# Substitutions in a minibinder against an acyl-CoA thioesterase

The target is an acyl-CoA thioesterase from Pseudomonadota, possibly a single domain of it.

Target sequence: MTGTEKISPNLWDYADPFTVSLSVDAADIDGLGHTNNVVYVRWCEQVAWAHSVSLGLDLSAYESLDRAMAITHSEYRYLQASRLSDEVTAATWIVRWDKRFTMERRFQIVRNSDGVSLLRGAQRFACIALQSGRPKRMPPEFVEGYGPAVREIEDLPPLG

Starting binder sequence: QEFLSGLELADLKYEDTDEEVLAVFDKHPELKKAFEEFLQEGGTKKEFLEIMEELREIYRENQ

Predicted starting complex, target first:
């Protein structure tokens, strides 16, 4: 429709996503020629982890602090299929947190060729002590690391 | 090592006092310690139990 290519902020549900570029490989395809749904879940976890790493909160930081943000709930909407060799962009935002114990991410995966949304997702997290698995307060390093990336959204809509 | 044991969580109610919850935890010293620390760090009983139940559900789904 537009005659000019540009980065379109309207492609994404929210401003300023963290993104990774991914491709659909042969190992990702089911017997119907579509990307297996589990692949989309894996991509959401990949972009979330890449985002944490980019904020300085990598495995070494988790281990040294004995803290992790553990997924406590996840929800996904599979909107359209993708196929072998499709190029996709996975996006994440941290959209809610209490600065202490809990955090929520949203996800959107789009096909690069036409900008169509393939998946929307949500993950909720709780901070845990890594060795015990028990709930524990975010250390200052998590508050400082995640804080600049958090985009709290008033009246955050249900995943739809 | 089952902080998500159905027996321990099934004995807890959101309306129970902090002392009543701690008494249920008497048989589980690592869980009791985690709960006491969580309260000291500004958490609530309700928050602790909700997080624990959600972690339990995720753990069971991944088995």
């Amino acid at each position: 429709m537009t005659g000019t290519e540009k980065i379109s902020p309207n492609l994404w549900d929210y401003a300023d996503p963290f993104t990774v570029s991914l491709s659909v490989d042969a190992a990702d395809i089911d017997g119907l020629g579509h990307t297996n749904n589990v692949v989309y879940v894996r991509w959401c976890e990949q972009v979330a982890w890449a985002h944490s790493v980019s904020l300085g909160l990598d495995l070494s930081a988790y281990e040294s602090l004995d803290r992790a943000m553990a997924i406590t709930h996840s929800e996904y909407r599979y909107l359209q299929a993708s196929r072998l060799s499709d190029e996709v962009t996975a996006a994440t935002w941290i959209v809610r947190w209490d600065k202490r114990f809990t955090m929520e991410r949203r996800f959107q995966i789009v096909r690069n060729s036409d900008g169509v949304s393939l998946l929307r997702g949500a993950q909720r997290f709780a901070c845990i002590a890594l060795q015990s698995g028990r709930p524990k307060r975010m250390p200052p390093e998590f508050v400082e690391g995640y804080g600049p990336a958090v985009r709290e959204i008033e009246d955050l809509p249900p995943l739809g | 090592q089952e902080f998500l044991s159905g027996l321990e969580l099934a004995d807890l109610k959101y309306e129970d006092t902090d002392e009543e919850v701690l008494a249920v935890f008497d048989k589980h010293p690592e869980l009791k310690k985690a709960f006491e620390e969580f309260l000291q760090e500004g958490g609530t009983k309700k928050e602790f139990l909700e997080i624990m139940e959600e972690l339990r559900e995720i753990y069971r789904e991944n088995q």

All structures and binding changes here are computed predictions, not experimental observations.

## Trial 1: E54T

E54, in the binder's third helix, rests against and hydrogen-bonds to target T72, and forms a salt bridge with target R124. With E54T, predicted affinity decreases, so the starting design remains the incumbent, the best so far. The variant cannot be placed reliably on the target. Threonine is short and uncharged, so it probably cannot replace the link to R124.

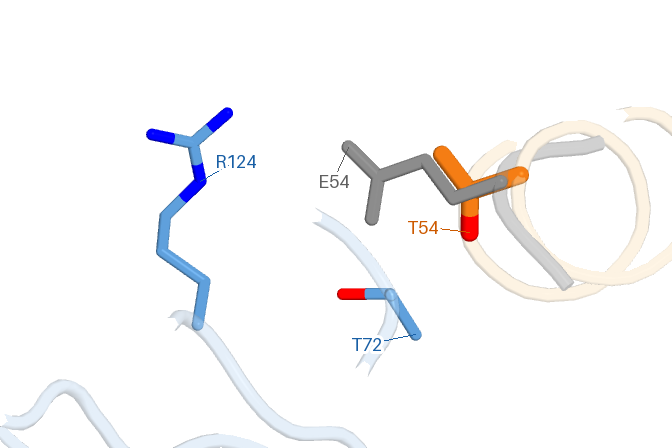
E54T beside target T72 and R124, with the old side chain gray, the new one orange and target residues blue. In every panel, a dashed line is a polar contact in that particular model; only those that persist from model to model count as bonds in the text.

## Trial 2: F38Y

F38, in the binder's second helix, lies against target F101 and P135. F38Y is predicted to impair binding severely and is dropped. No dependable binding geometry emerges. Tyrosine adds only a hydroxyl, but that polar group may be costly in a nonpolar contact.

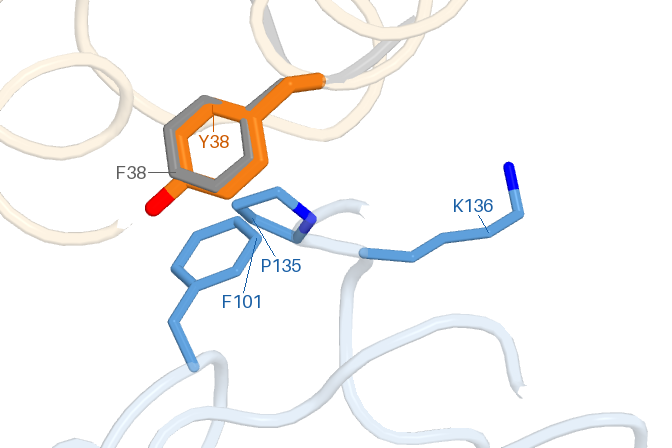
F38Y with target F101, P135 and K136.

## Trial 3: E50K

E50K reverses the charge at a third-helix position with no lasting target contact. The variant is expected to be a stronger binder and becomes the incumbent. K50 makes no lasting contact either, so direct interactions don't explain the gain. One possibility is that lysine eases repulsion among the binder's many glutamates.

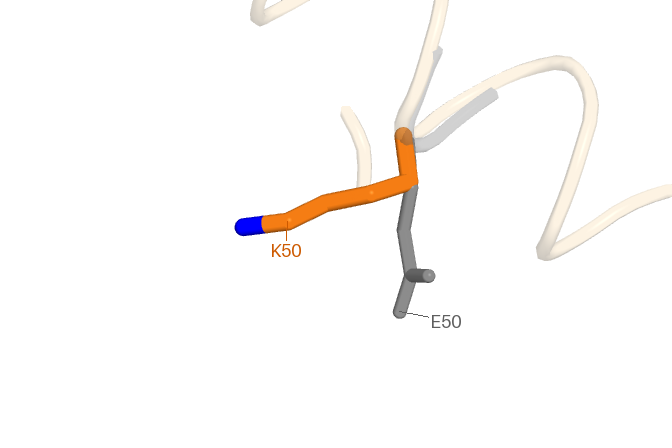
E50K, with no target residue near enough to draw.

## Trial 4: L22Q and L55M

Binder L22, in the first helix, lies away from the interface, while L55, in the third, touches target T72. Together, L22Q and L55M are predicted to boost binding, and both are carried forward.

Q22 stays off the target, M55 reaches target P135, and binder F3 gains contact with target Y62. Flexible methionine may fit this surface better than branched leucine, though neither substitution is tested alone.

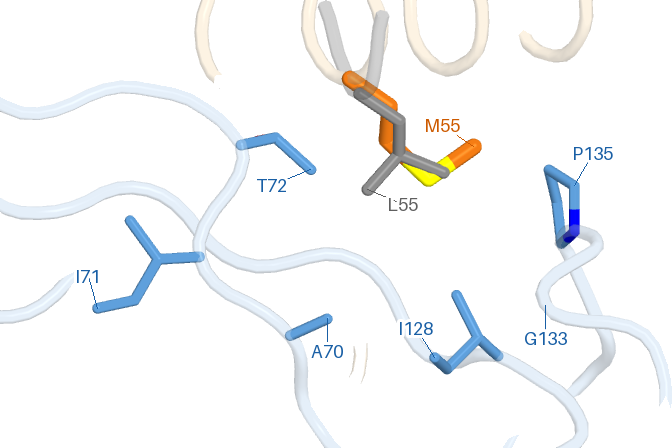
L55M among target A70, I71, T72, I128, G133 and P135.

## Trial 5: G43D and E47W

G43, in the loop before the binder's third helix, grazes target R100 and F101. Binder E47 forms a salt bridge with R100, although it also sits near the like-charged target D98. With G43D and E47W, predicted affinity decreases sharply, and the incumbent stands.

The variant's placement is uncertain. Tryptophan cannot keep the salt bridge, and replacing glycine may strain the loop, so either could be responsible.

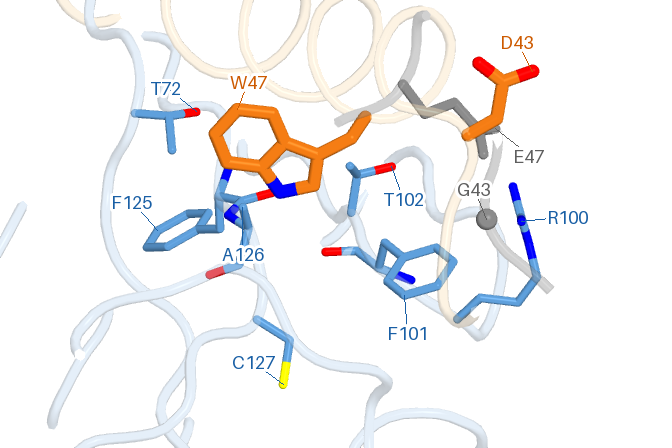
G43D and E47W laid onto the earlier design's pose, near target R100, F101, T102 and A126.

## Trial 6: E41L and E47R

E41, in the binder's second helix, lies along target K136 and R137, forming a salt bridge with the former and backbone-involving hydrogen bonds with the latter. Binder E47 pairs with target R100. The E41L and E47R variant is expected to be a much weaker binder and is discarded.

It has no reliable bound arrangement. Leucine removes one charge partner from this basic stretch of the target, and arginine probably turns the attraction to R100 into repulsion.

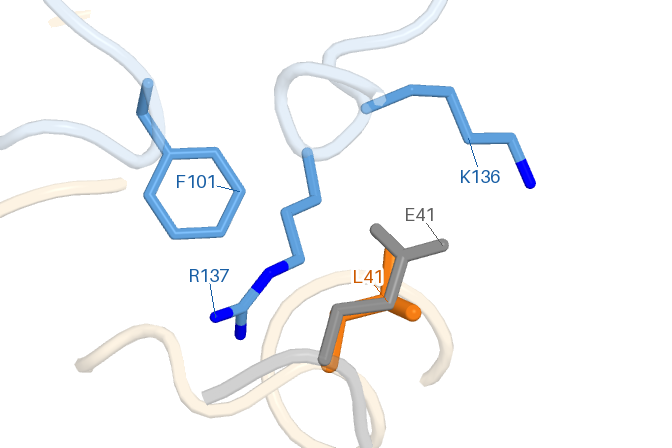
E41L with target F101, K136 and R137.

## Trial 7: E30L and F38Y

In the incumbent, second-helix E30 forms a salt bridge with target R134, and F38 meets target F101 and P135. Combining E30L with F38Y is predicted to diminish binding greatly, so neither is kept.

L30 loses hold of the target, while Y38 still touches F101 and P135. Tyrosine can apparently be accommodated, but its poor showing alone in trial 2 suggests that the lost salt bridge is not the only problem.

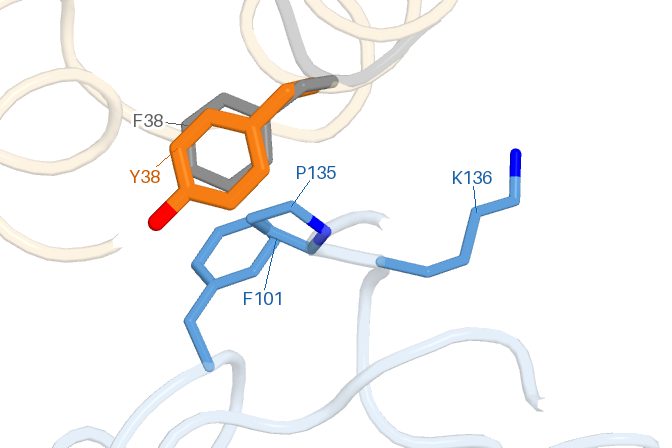
F38Y next to target F101, P135 and K136.

## Trial 8: E30D and E41L

E30D shortens the binder side chain paired with target R134, and E41L replaces the one that engages target K136 and R137. Predicted affinity decreases steeply, leaving the incumbent in place.

The modelled complex is too uncertain to read. E41L has now appeared in two heavy losses, which casts suspicion on it, but aspartate's shorter reach could also matter.

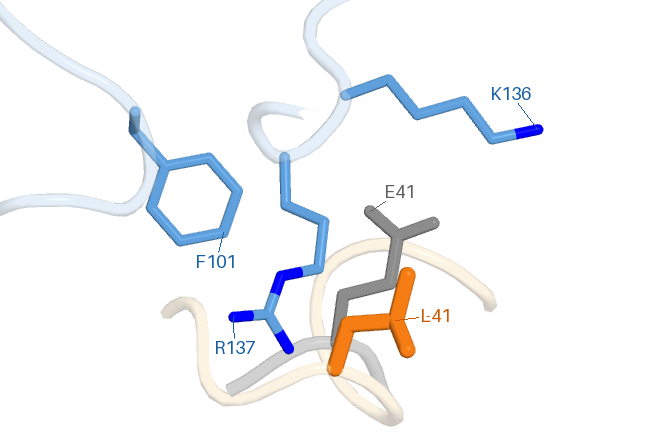
E41L alongside target F101, K136 and R137.

## Trial 9: L7F and L31Y

L7, in the binder's N-terminal loop, touches target G133, and second-helix L31 lies against target R134. L7F and L31Y together are predicted to improve binding, giving a new incumbent.

F7 spreads across target Q131, S132 and G133, while Y31 keeps the R134 contact. Binder L4 also picks up target I128, and binder E30 now nestles against R134. Flat rings plausibly cover this target loop better than leucines do, although the credit belongs to the pair.

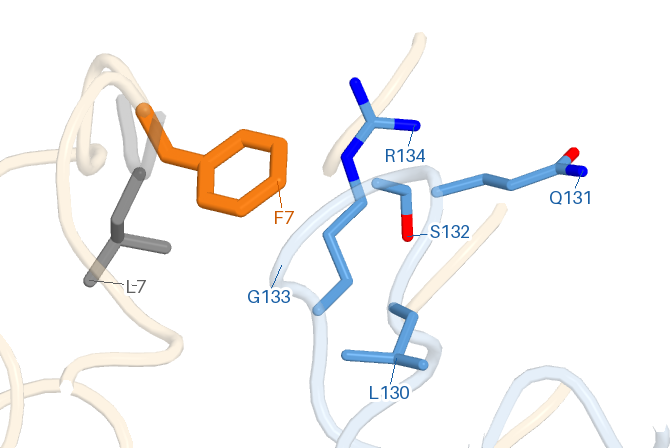
L7F along the target loop from L130 to R134.

## Trial 10: K33A

K33, in the binder's second helix, has no persistent target contact. K33A is expected to give a weaker binder and is set aside.

A33 also stays clear of the target, yet binder F3, L4 and F7 lose contact with target W49, I128 and Q131, respectively. Binder K50 also comes near the like-charged target R124. The effect seems indirect, and its route is unclear.

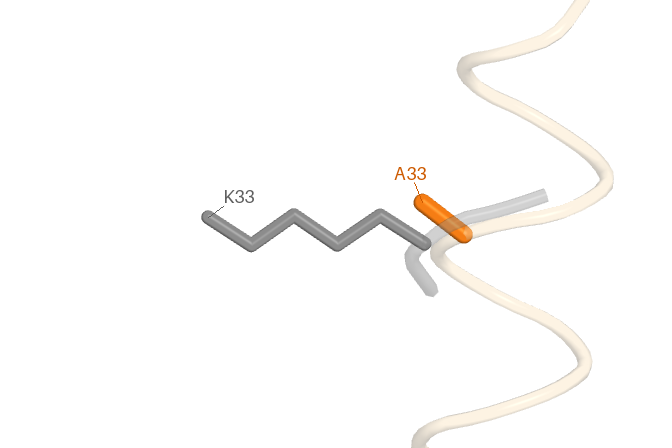
K33A, with no target residue close enough to show.

## Trial 11: Q1N

Q1N shortens the binder's first residue, which leans on target W49. Predicted affinity is essentially unchanged, and the incumbent stays.

N1 instead touches target I71 and hydrogen-bonds to its backbone. Meanwhile, binder L4 loses target I128, and binder M55 loses target T72 and P135. The gains and losses may simply cancel.

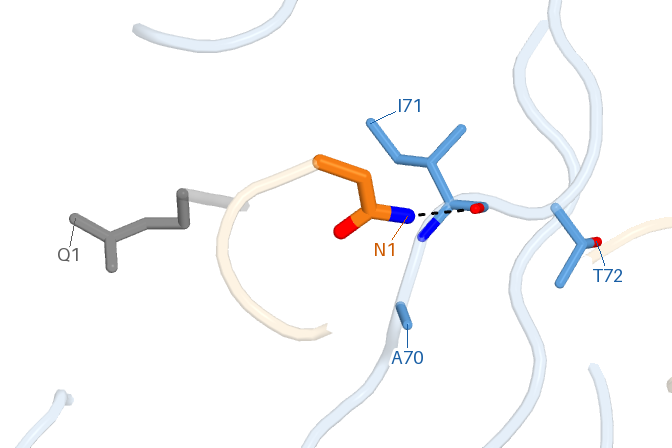
Q1N near target A70, I71 and T72, with the old binder laid onto the new pose.

## Trial 12: Y31P and I51L

Binder Y31 contacts target R134, and third-helix I51 sits against target T102, A126 and P135. Y31P with I51L is predicted to impair binding drastically, and both are rejected.

The binder shifts on the target. P31 still touches R134 and binder E30 forms a salt bridge there, but L51 misses T102, and binder F3 loses target W49, Y62 and A68. Proline probably distorts the second helix, though leucine's different branching may contribute.

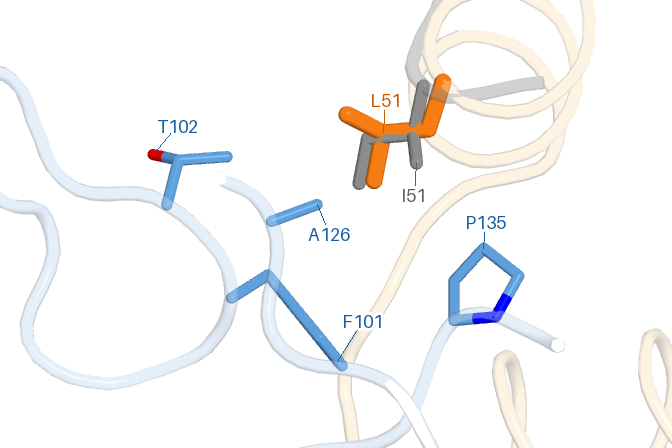
I51L among target F101, T102, A126 and P135.

## Trial 13: Q1N and S5E

Both positions are in the binder's N-terminal loop, where Q1 touches target W49 and S5 has no regular partner. Q1N plus S5E is predicted to leave binding about the same, so the incumbent holds.

N1 now hydrogen-bonds to the backbone of target S132, E5 finds no partner, and binder L4 loses target I128. The different partner for N1 compared with trial 11 suggests a mobile chain end.

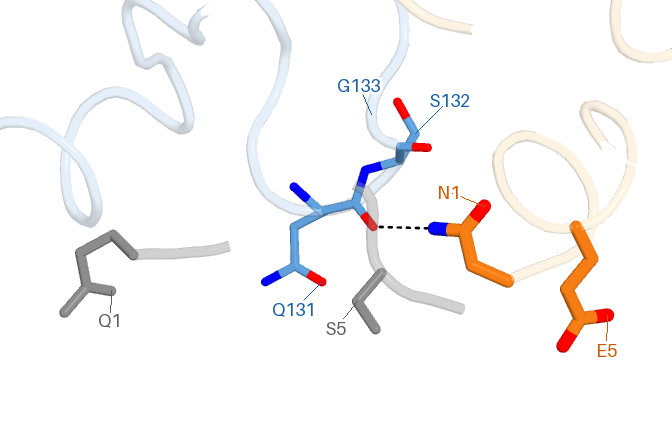
Q1N and S5E with target Q131, S132 and G133, the old binder laid onto the new pose.

## Trial 14: S5E and K33A

Neither binder S5 nor K33 consistently touches the target. With S5E and K33A, predicted affinity decreases, and the pair is dropped.

E5 remains free and A33 only brushes target R134. Binder F3 leaves target W49, Y62 and A68 for R134, binder E37 gains a salt bridge to R134, and binder K50 approaches target R124. Displacing F3 from its hydrophobic patch may outweigh the new salt bridge.

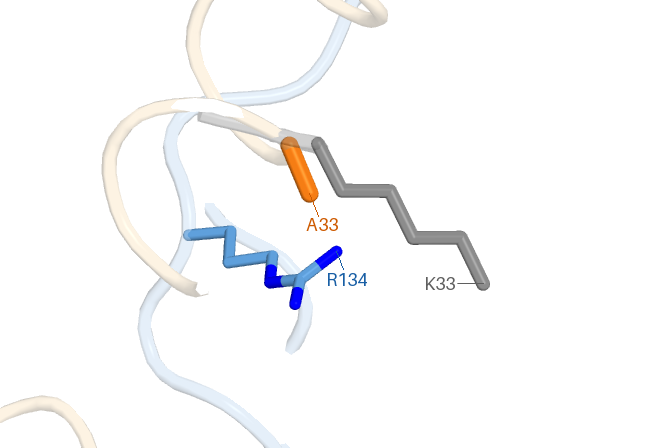
K33A near target R134.

## Trial 15: L4I and G43K

Binder L4 sits against target A70 and I128, while binder G43 skims target R100 and F101. L4I with G43K is expected to make a far weaker binder, so the incumbent is retained.

No trustworthy pose is found. Isoleucine may fit the leucine site poorly, or the loop may need glycine, which is also replaced in trial 5's heavy loss.

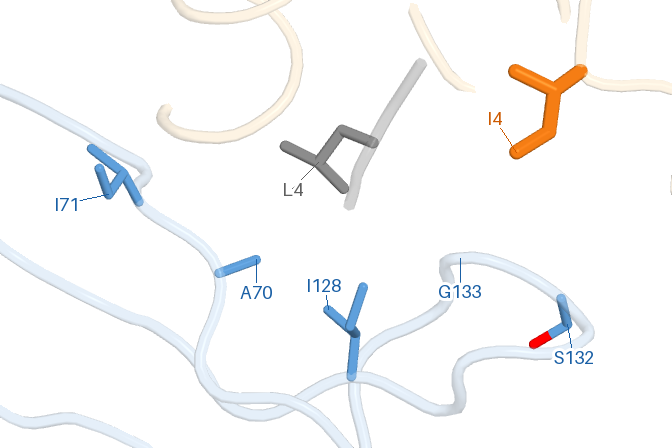
L4I laid onto the earlier design's pose, near target A70, I71, I128, S132 and G133.

## Trial 16: L4Q and E30Q

Binder L4 covers target A70 and I128, and binder E30 rests against target R134. Introducing L4Q and E30Q is predicted to diminish binding substantially, and neither is adopted.

Q4 makes only a glancing contact with I128, Q30 disengages, and binder F7 loses target Q131. A polar amide on a nonpolar patch and a lost charge beside arginine are both plausible causes.

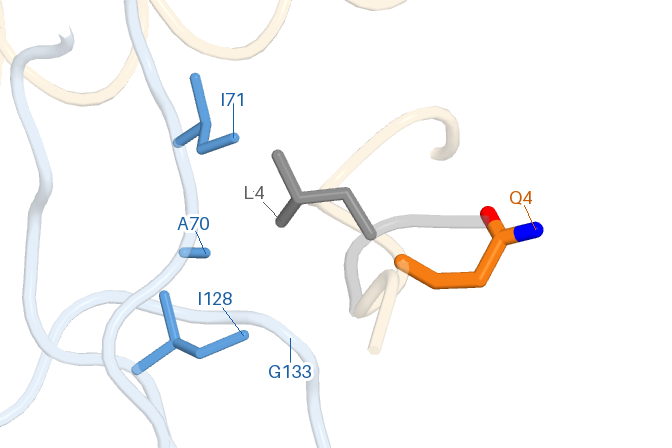
L4Q with target A70, I71, I128 and G133.

## Trial 17: E61R

E61R reverses a charge near the end of the binder's third helix, where E61 makes no sustained target contact. Predicted affinity hardly changes, and the incumbent remains. R61 just reaches target S74, probably too lightly to matter.

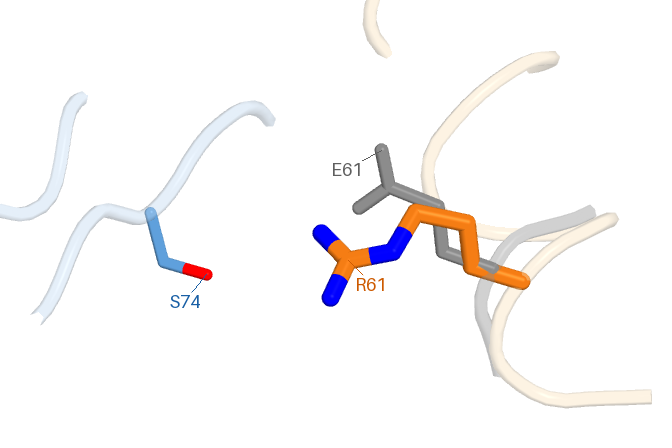
E61R near target S74.

## Trial 18: H28Y and I58A

H28, in a binder loop, is off the interface, whereas third-helix I58 lies across target strand residues I71, T72 and H73. H28Y with I58A is predicted to impair binding and is not kept.

Y28 gains no partner, A58 retains only T72, and binder F3 loses target W49. Reduced coverage of the strand is the likelier cause, though I58A is not isolated.

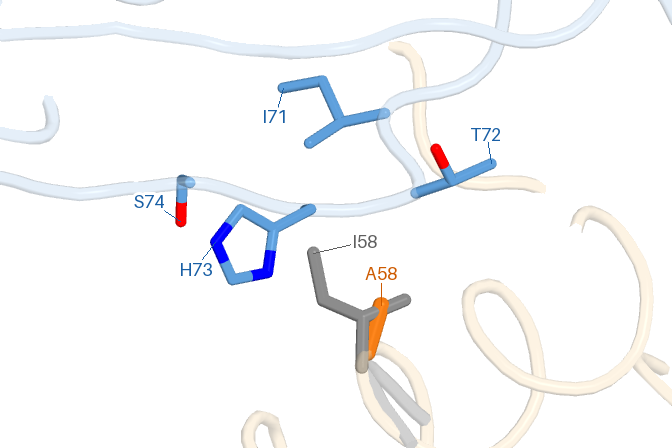
I58A beside target I71, T72, H73 and S74.

## Trial 19: S5E

S5E alone adds a charge at a binder loop position without a stable target partner. The variant is expected to be a weaker binder, so the incumbent is unchanged.

E5 makes no stable contact, but the rearrangement of trial 14 recurs. Binder F3 trades target W49, Y62 and A68 for R134, binder E37 pairs with R134, and binder K50 nears target R124. Glutamate may redirect the loop, although this depends on context, since S5E with Q1N is about neutral.

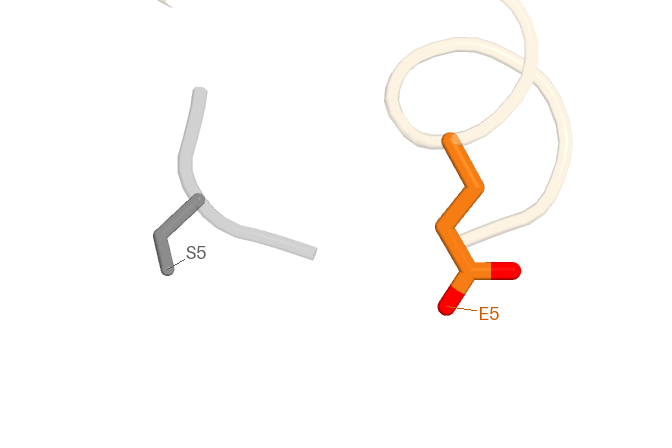
S5E with the old binder laid onto the new pose and no target residue within drawing range.

## What the predictions favor

The best design is the incumbent from trial 9, carrying L7F, L22Q, L31Y, E50K and L55M. It has a confidently modelled interface and is expected to be a much stronger binder than the starting design.

Final binder sequence: QEFLSGFELADLKYEDTDEEVQAVFDKHPEYKKAFEEFLQEGGTKKEFLKIMEEMREIYRENQ

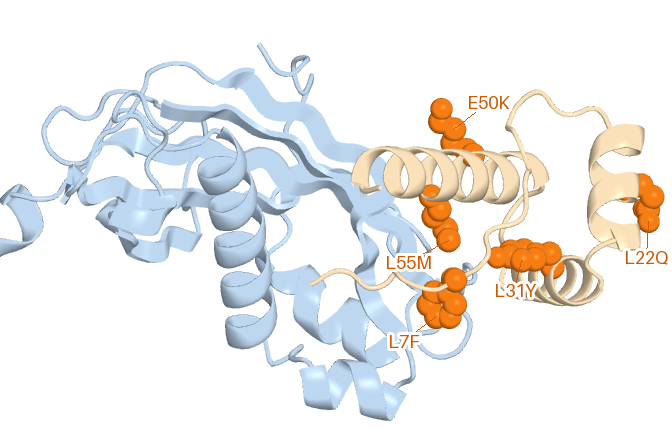
The final complex, with the target pale blue, the binder pale orange and side chains that differ from the start as orange spheres.

The predictions favor a hydrophobic center around target P135, supplied by binder F38, F48, I51, M52 and M55, with I58 covering the target strand at I71 to H73. In the binder's N-terminal loop, F3 occupies the patch formed by target W49, Y62, A68, A70 and L130, and L4 meets A70 and I128. Aromatics at binder positions 7 and 31 are favored as a pair along target Q131 to R134.

The target's basic residues call for acidic partners: binder E37 and E41 for K136, E47 for R100, E54 for R124, and E30 beside R134. Binder G42 also hydrogen-bonds to R100 through its backbone, and neighboring G43 is safest left as glycine. Much of this evidence comes from paired substitutions, and several of these positions are never varied.

The predictions argue against a hydroxyl at binder position 38, removing interface glutamates, and probably against proline at 31, a polar residue at 4 or a small one at 58. Binder positions outside the interface also need care: lysine is favored at 33 and 50, and serine over glutamate at 5.